Engineer: The target is a DNA-binding response regulator from a Verrucomicrobiota bacterium: MCAQAMKAGAVDFLPKPVRSKKLFDCVERALTRSTEQRRHAAEKNTARRLLDLITPREFEVMQLLITGMLNKQVGGALGITEKTVKCHRGHLMQKLGVTSVAELIGLVRKAQVPPPVRSPTKVA

The starting binder is a nanobody: DVQLQASGGGSVQAGGSLRLSCVASQNNVFGFSAGWYRQVPGSQRERVALIAYSKADYAGSVEGRFTISRDNAKNSIYLQMNNLKPEDSAVYYCRALPPRVYWGQGTQVTVSS

Here is the predicted structure of the unmutated complex.
Amino acid sequence: MCAQAMKAGAVDFLPKPVRSKKLFDCVERALTRSTEQRRHAAEKNTARRLLDLITPREFEVMQLLITGMLNKQVGGALGITEKTVKCHRGHLMQKLGVTSVAELIGLVRKAQVPPPVRSPTKVA
Amino acid sequence: DVQLQASGGGSVQAGGSLRLSCVASQNNVFGFSAGWYRQVPGSQRERVALIAYSKADYAGSVEGRFTISRDNAKNSIYLQMNNLKPEDSAVYYCRALPPRVYWGQGTQVTVSS
């Protein structure tokens, strides 16, 4: 308990100089940061749920496409035909709701993919 | 440079089990996509198992018998191979992807009748 509060009730009646602009700016910055943090978490979760829709092979095709590889180069790296790459590319873009490699890059960045956690293990 | 070291191969009788391991020399190498491939002389490498993001996928010939797993804390992936058959005999390679494809040196698996 503050000794001032017990000795001088008049202190409680004095107007405190509050710099309203400085206080509002501090609160506004805190609210803005909280809102941005929630938005980024929601974007990350949404992007990750979309990535759950594609197969492991589609995920690999996506990862190579975002490095700038052409369909033929992706096929060479994965040991599959260019025709098969185009099929995977079409399916993954439809599932993810994107129409370009630029949009794929954006989605992967938002998802912060993949997490460093251990994958599920099939236990006998 | 990233190096992948595969191990755990050997000889086993049909019906037996083996567990392959692959260790990466750097962190987060297996964070996106990792897999096991195999090759017999005169053939192309074929995909055996692939783990990417939250899912795993297997070649039809090994589904139900093989299990891929990933331990990012140990920079490792594994392939548990159960109920092995002679046609599973091959050199097994681990692979990491992307942004660049990295291959391990391979480990020989030989399954006797």

Where does it sit?

Analyst: Mostly on a helical surface around the target's Pro56, Phe59 and Glu60, reaching to Leu78 and a loop near the C-terminus. Numbering runs sequentially along each chain, with no antibody scheme. All structures and binding outcomes here are predicted rather than measured.

Engineer: Call the best design so far the template, and build each mutant on it. What do F32V in CDR1 and K55R in CDR2 do?

Analyst: Predicted binding is stronger, and both changes enter the template. Val32 keeps Phe32's contact with target Gln63 and trades Pro114 for Phe59 and Pro116. Lys55 hydrogen-bonds to the target backbone at Asp52, while Arg55 also reaches Leu53 and Ile54, as suits its broader array of donors. Either change could be responsible.

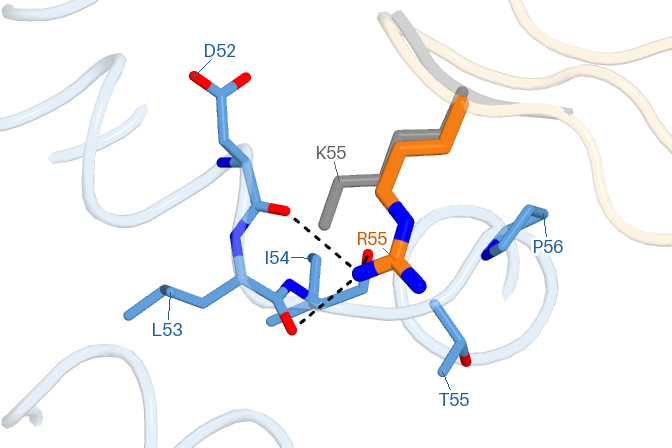
K55R by target Asp52 to Pro56, with the old binder overlaid on the new pose, the old side chain gray, the new orange and the target blue. Each close-up shows one of several predicted models, with close polar atoms joined by dashes; some don't hold up in repeat predictions, and the text doesn't count them.

Engineer: What about L97G in CDR3?

Analyst: It underperforms in silico. Leu97 rests against target Glu60 and Leu78, whereas glycine only grazes Glu60. The binder's Pro98 picks up both contacts, but apparently cannot replace the leucine, and several contacts with the target's C-terminal loop disappear.

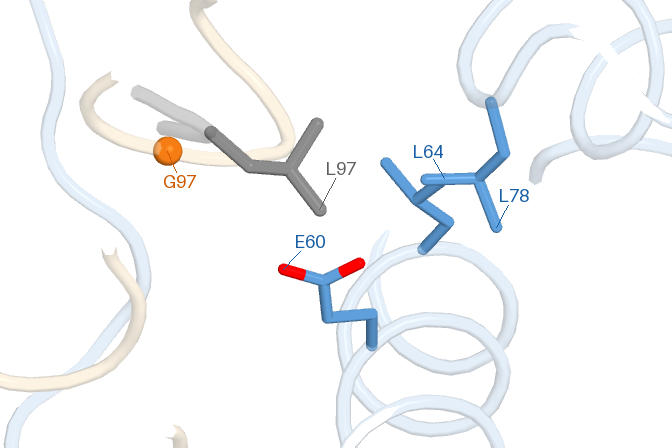
L97G with target Glu60, Leu64 and Leu78.

Engineer: And V29I in CDR1?

Analyst: Predicted binding is much weaker. Val29 lies against target Pro120, and with isoleucine the binder has no reliable placement. The extra methyl group may not fit, though the contacts don't establish that.

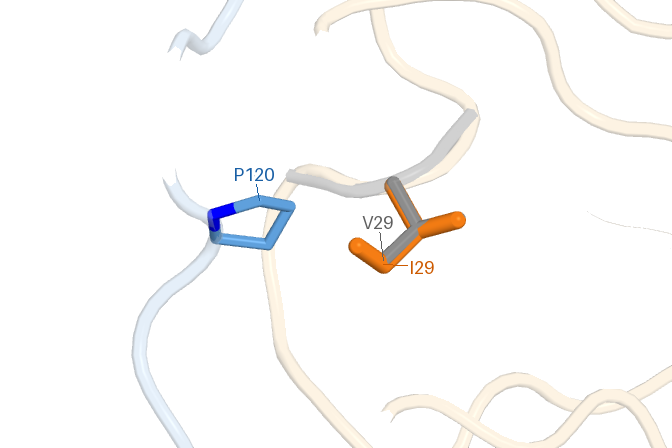
V29I overlaid on the template's pose, near target Pro120.

Engineer: How does P98I in CDR3 fare?

Analyst: It outperforms the template in silico and is carried forward. Proline brushes target Leu64 and Val117, and isoleucine brushes only Val117. However, the binder's Leu97 gains target Leu64 and its Pro99 gains Thr67, while its Val2 loses Pro120. Removing the proline ring may let neighboring residues settle better.

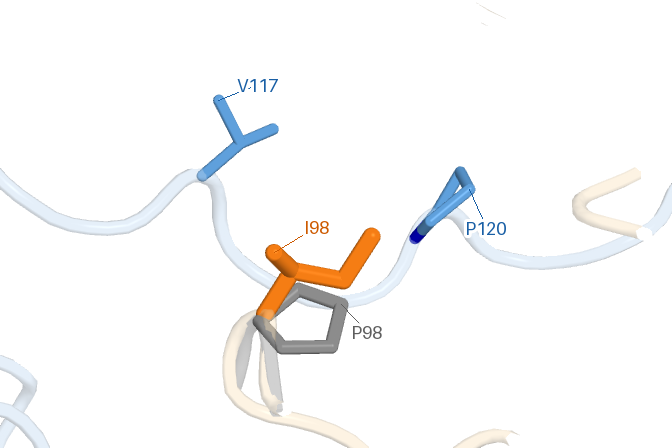
P98I with target Val117 and Pro120.

Engineer: What happens with A52G in CDR2?

Analyst: It is expected to reduce affinity sharply. Alanine's methyl group sits against target Pro56 and Phe59, which glycine hardly reaches. New contacts form elsewhere, including a hydrogen bond from binder Tyr53 to target Arg48, but they seem not to make up for that hydrophobic fit.

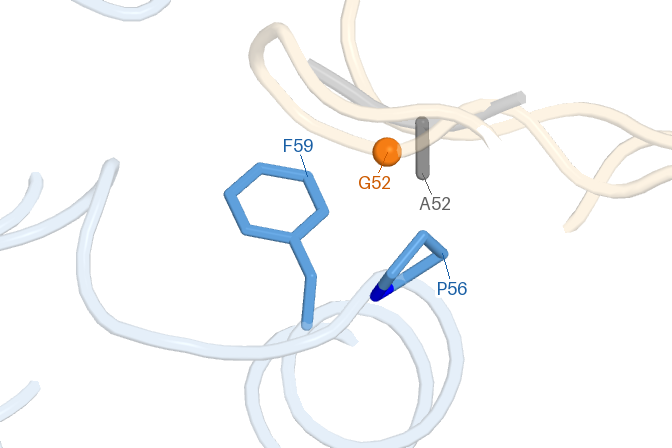
A52G with target Pro56 and Phe59.

Engineer: And Y102H in CDR3?

Analyst: Predicted binding is weaker. Neither residue touches the target consistently, so the effect is probably indirect. Binder Tyr37 gains a hydrogen bond to target Arg57, while the binder's Leu97 and Pro99 lose target Leu78 and Thr67, respectively. Tyr102 may help position CDR3.

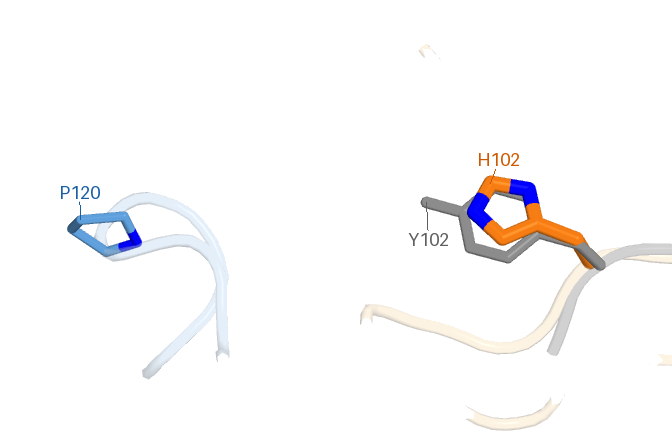
Y102H with target Pro120.

Engineer: What does A52F do?

Analyst: This mutant underperforms badly in silico. Phenylalanine meets target Pro56 and Phe59 as alanine does, but nearby contacts rearrange, and binder Leu50 loses target Glu60. Together with the glycine result, that suggests a space sized for a small side chain.

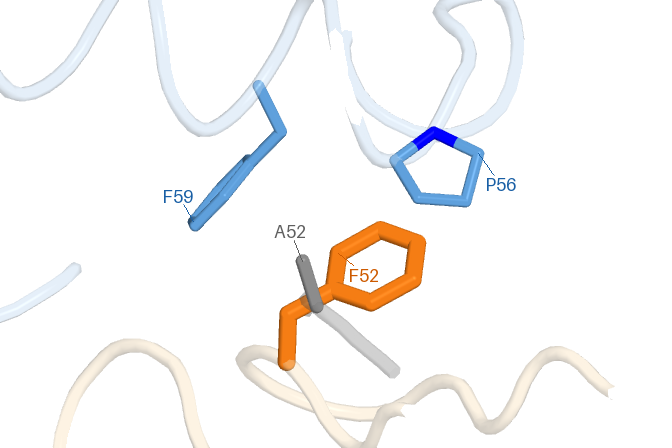
A52F with target Pro56 and Phe59.

Engineer: How about D57L in CDR2 with L97S?

Analyst: Predicted binding is far weaker. In the template, Asp57 touches target Pro56, and Leu97 spans target Glu60, Leu64 and Leu78. The mutant has no dependable pose. A small polar serine would cover those leucines poorly, but the two changes can't be separated.

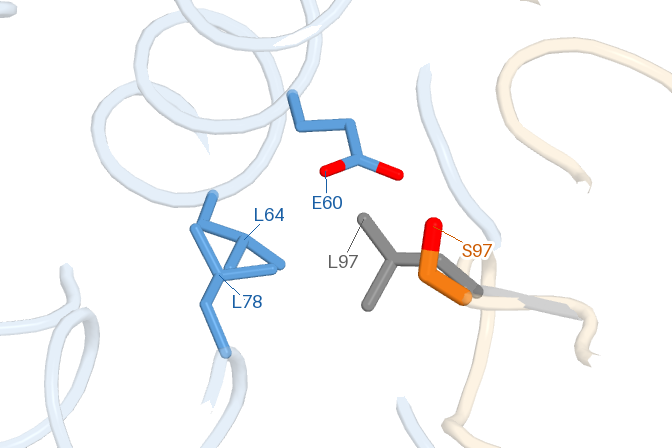
L97S overlaid on the template's pose, with target Glu60, Leu64 and Leu78.

Engineer: And S33R in CDR1?

Analyst: That is expected to reduce affinity greatly. Ser33 sits against target Glu60 and hydrogen-bonds to it. Arginine could pair with glutamate in principle, yet no convincing complex emerges, perhaps because so long a side chain lacks room.

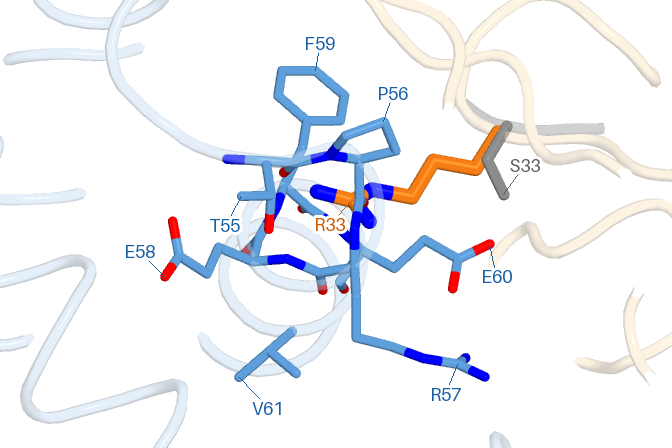
S33R overlaid on the template's pose, with target Thr55 through Val61.

Engineer: What of Y53V with R55Y, both in CDR2?

Analyst: The pair underperforms by a wide margin in silico. Tyr53 lies against target Arg48, Leu51, Asp52, Phe59 and Val113, and the binder's Arg55 bonds to the backbone of target Leu53. The mutant can't be placed with confidence. Losing the ring at 53, the donors at 55, or both could explain it.

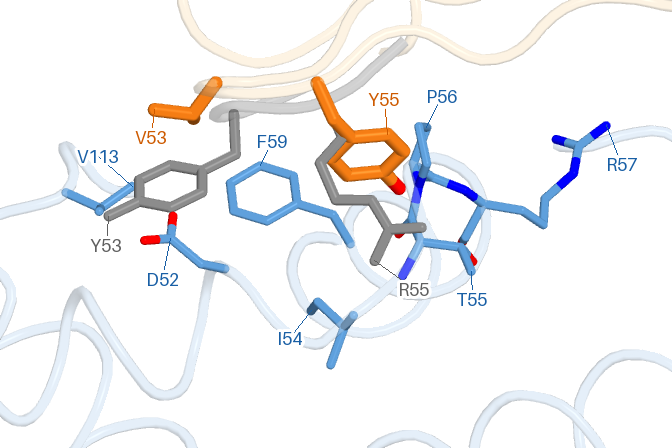
Y53V and R55Y overlaid on the template's pose, with target Asp52, Ile54, Pro56, Phe59 and Val113.

Engineer: What does R95T in CDR3 give?

Analyst: Much weaker predicted binding. Arg95 forms a salt bridge with target Glu60, though it also lies near the positive charge of target Arg57. Threonine leaves the pose uncertain, which suggests that the bridge outweighs the repulsion.

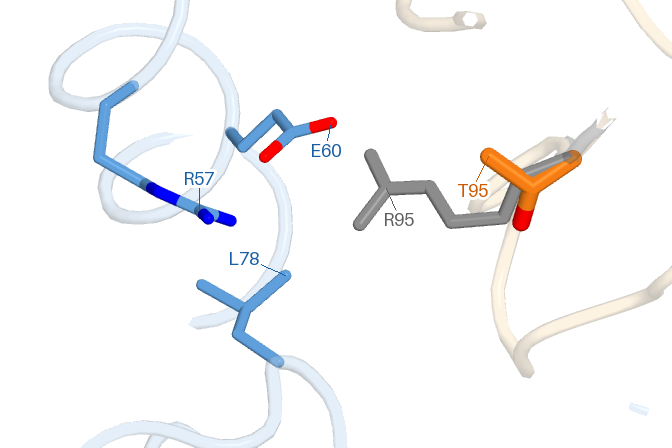
R95T overlaid on the template's pose, with target Arg57, Glu60 and Leu78.

Engineer: And Y53F with R55T?

Analyst: Together they are expected to reduce affinity substantially. Phe53 keeps tyrosine's contacts except target Asp52. Thr55 loses the hydrogen bond to the backbone of target Leu53 and only skims that stretch, and binder Pro99 loses target Thr67. Threonine looks too short, but the missing tyrosine hydroxyl may matter too.

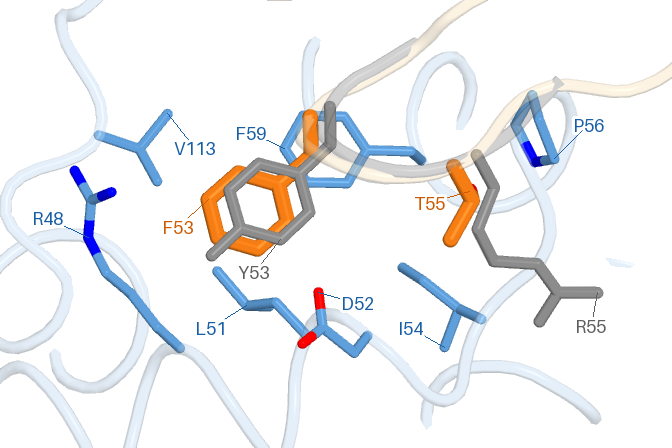
Y53F and R55T with target Arg48, Leu51, Asp52, Ile54, Pro56, Phe59 and Val113.

Engineer: How do S33N and L97K do together?

Analyst: They underperform heavily in silico, with no trustworthy pose. Asparagine may crowd target Glu60 where serine bonds to it, and lysine brings a charge where leucine meets target Leu64 and Leu78. Either could do the damage.

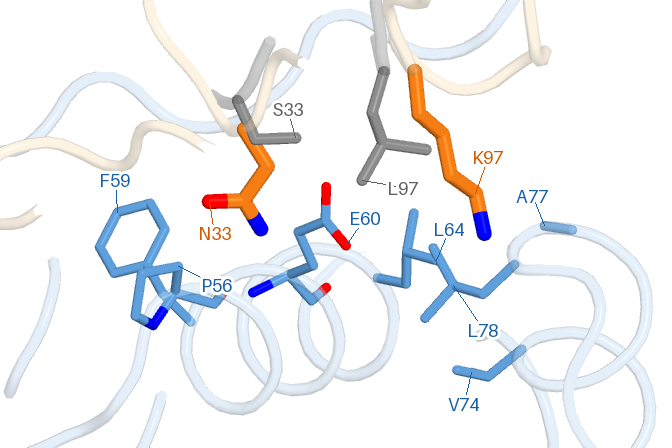
L97K and S33N overlaid on the template's pose, with target Pro56, Phe59, Glu60, Leu64 and Leu78.

Engineer: What about P99G in CDR3?

Analyst: It is expected to enhance affinity, and it joins the template. Proline rests on target Thr67, while glycine only brushes Leu64, Met69, Ala77 and Val117. The gains lie elsewhere: the binder's Arg100, Arg55 and Val2 now meet target Ala77, Thr55 and Pro120, respectively. A more flexible backbone plausibly lets the loop fit closer.

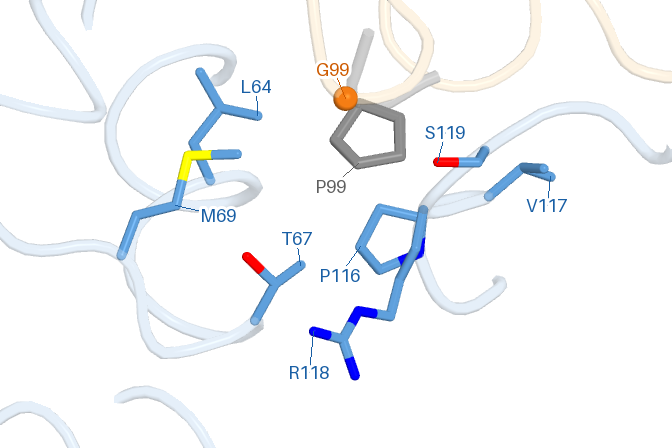
P99G with target Leu64, Thr67, Met69 and Pro116 to Ser119.

Engineer: And R95Y?

Analyst: Predicted binding is far weaker, and the binder finds no clear placement. Tyrosine is bulky but, like threonine, cannot form arginine's salt bridge with target Glu60, so charge is probably what counts here.

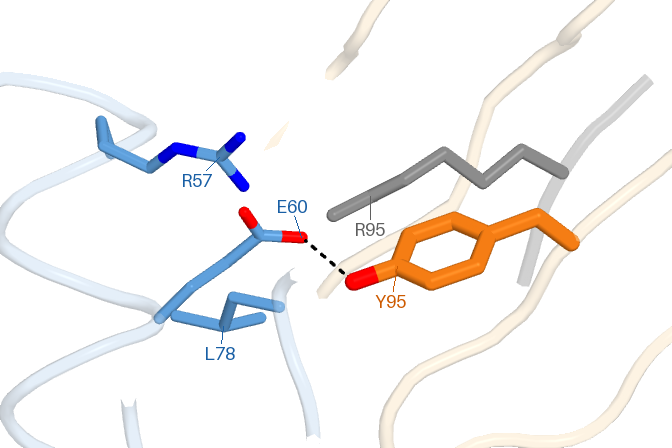
R95Y overlaid on the template's pose, with target Arg57, Glu60 and Leu78.

Engineer: What happens with R55K and D57E?

Analyst: The mutant underperforms in silico. Glu57 touches target Pro56 as aspartate does. Lys55 bonds to the target backbone at Asp52 instead of Leu53 and gives up arginine's contacts with Ile54 and Thr55. Farther off, binder Val101 loses a backbone hydrogen bond to target Ala77. This fits a preference for arginine at 55 without isolating it.

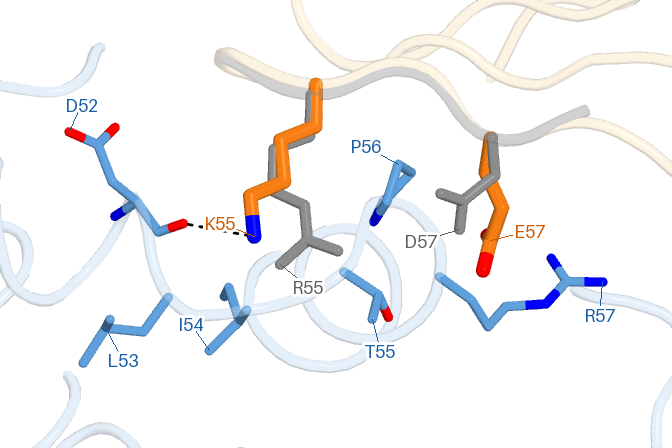
R55K and D57E with target Asp52 through Arg57.

Engineer: How does S33H fare?

Analyst: It is expected to reduce affinity steeply, and no credible pose appears. Histidine can form hydrogen bonds, but like arginine it is probably too large for serine's place against target Glu60.

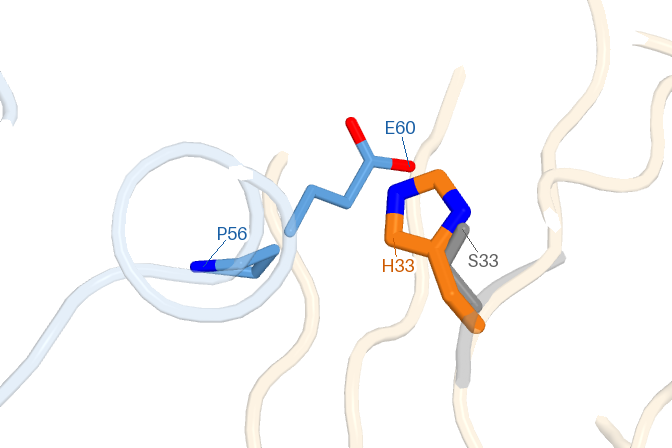
S33H overlaid on the template's pose, with target Pro56 and Glu60.

Engineer: Which design comes out best?

Analyst: The one carrying F32V, K55R, P98I and P99G, which far outperforms the start in silico and has a confidently predicted interface: DVQLQASGGGSVQAGGSLRLSCVASQNNVFGVSAGWYRQVPGSQRERVALIAYSRADYAGSVEGRFTISRDNAKNSIYLQMNNLKPEDSAVYYCRALIGRVYWGQGTQVTVSS

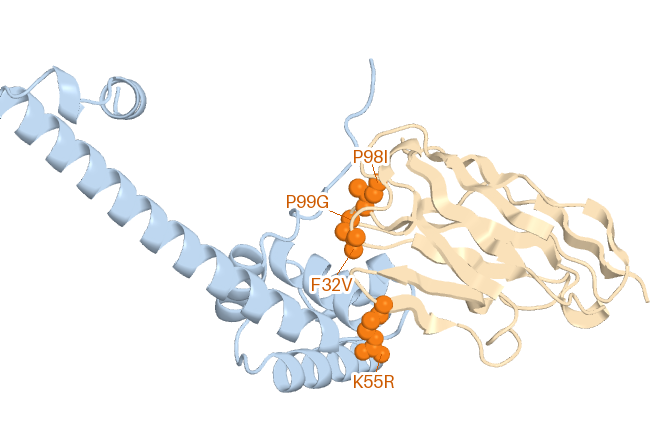
The final complex, with the target pale blue, the binder pale orange and the side chains changed from the start as orange spheres.

Engineer: So what does this target want from a binder?

Analyst: The predictions favor surrounding target Glu60 with a small hydrogen-bond donor at binder position 33 and a positive charge at 95, here serine and arginine. They favor alanine at 52 against target Pro56 and Phe59, and a hydrophobic leucine at 97 across target Leu64 and Leu78. The binder's Val32, aromatic Tyr53 and backbone-bonding Arg55 also look useful, though that evidence comes only from paired changes.

In CDR3, isoleucine at 98 and glycine at 99 are preferred to prolines. In the final model, Ile98 meets target Ser119 and Pro120, and binder Val101 pairs its backbone with target Ala77. The predictions argue against bulk at 33, glycine or a large ring at 52, a neutral residue at 95 and removing the side chain at 97. Even modest changes at the margins, V29I and Y102H, are expected to reduce affinity.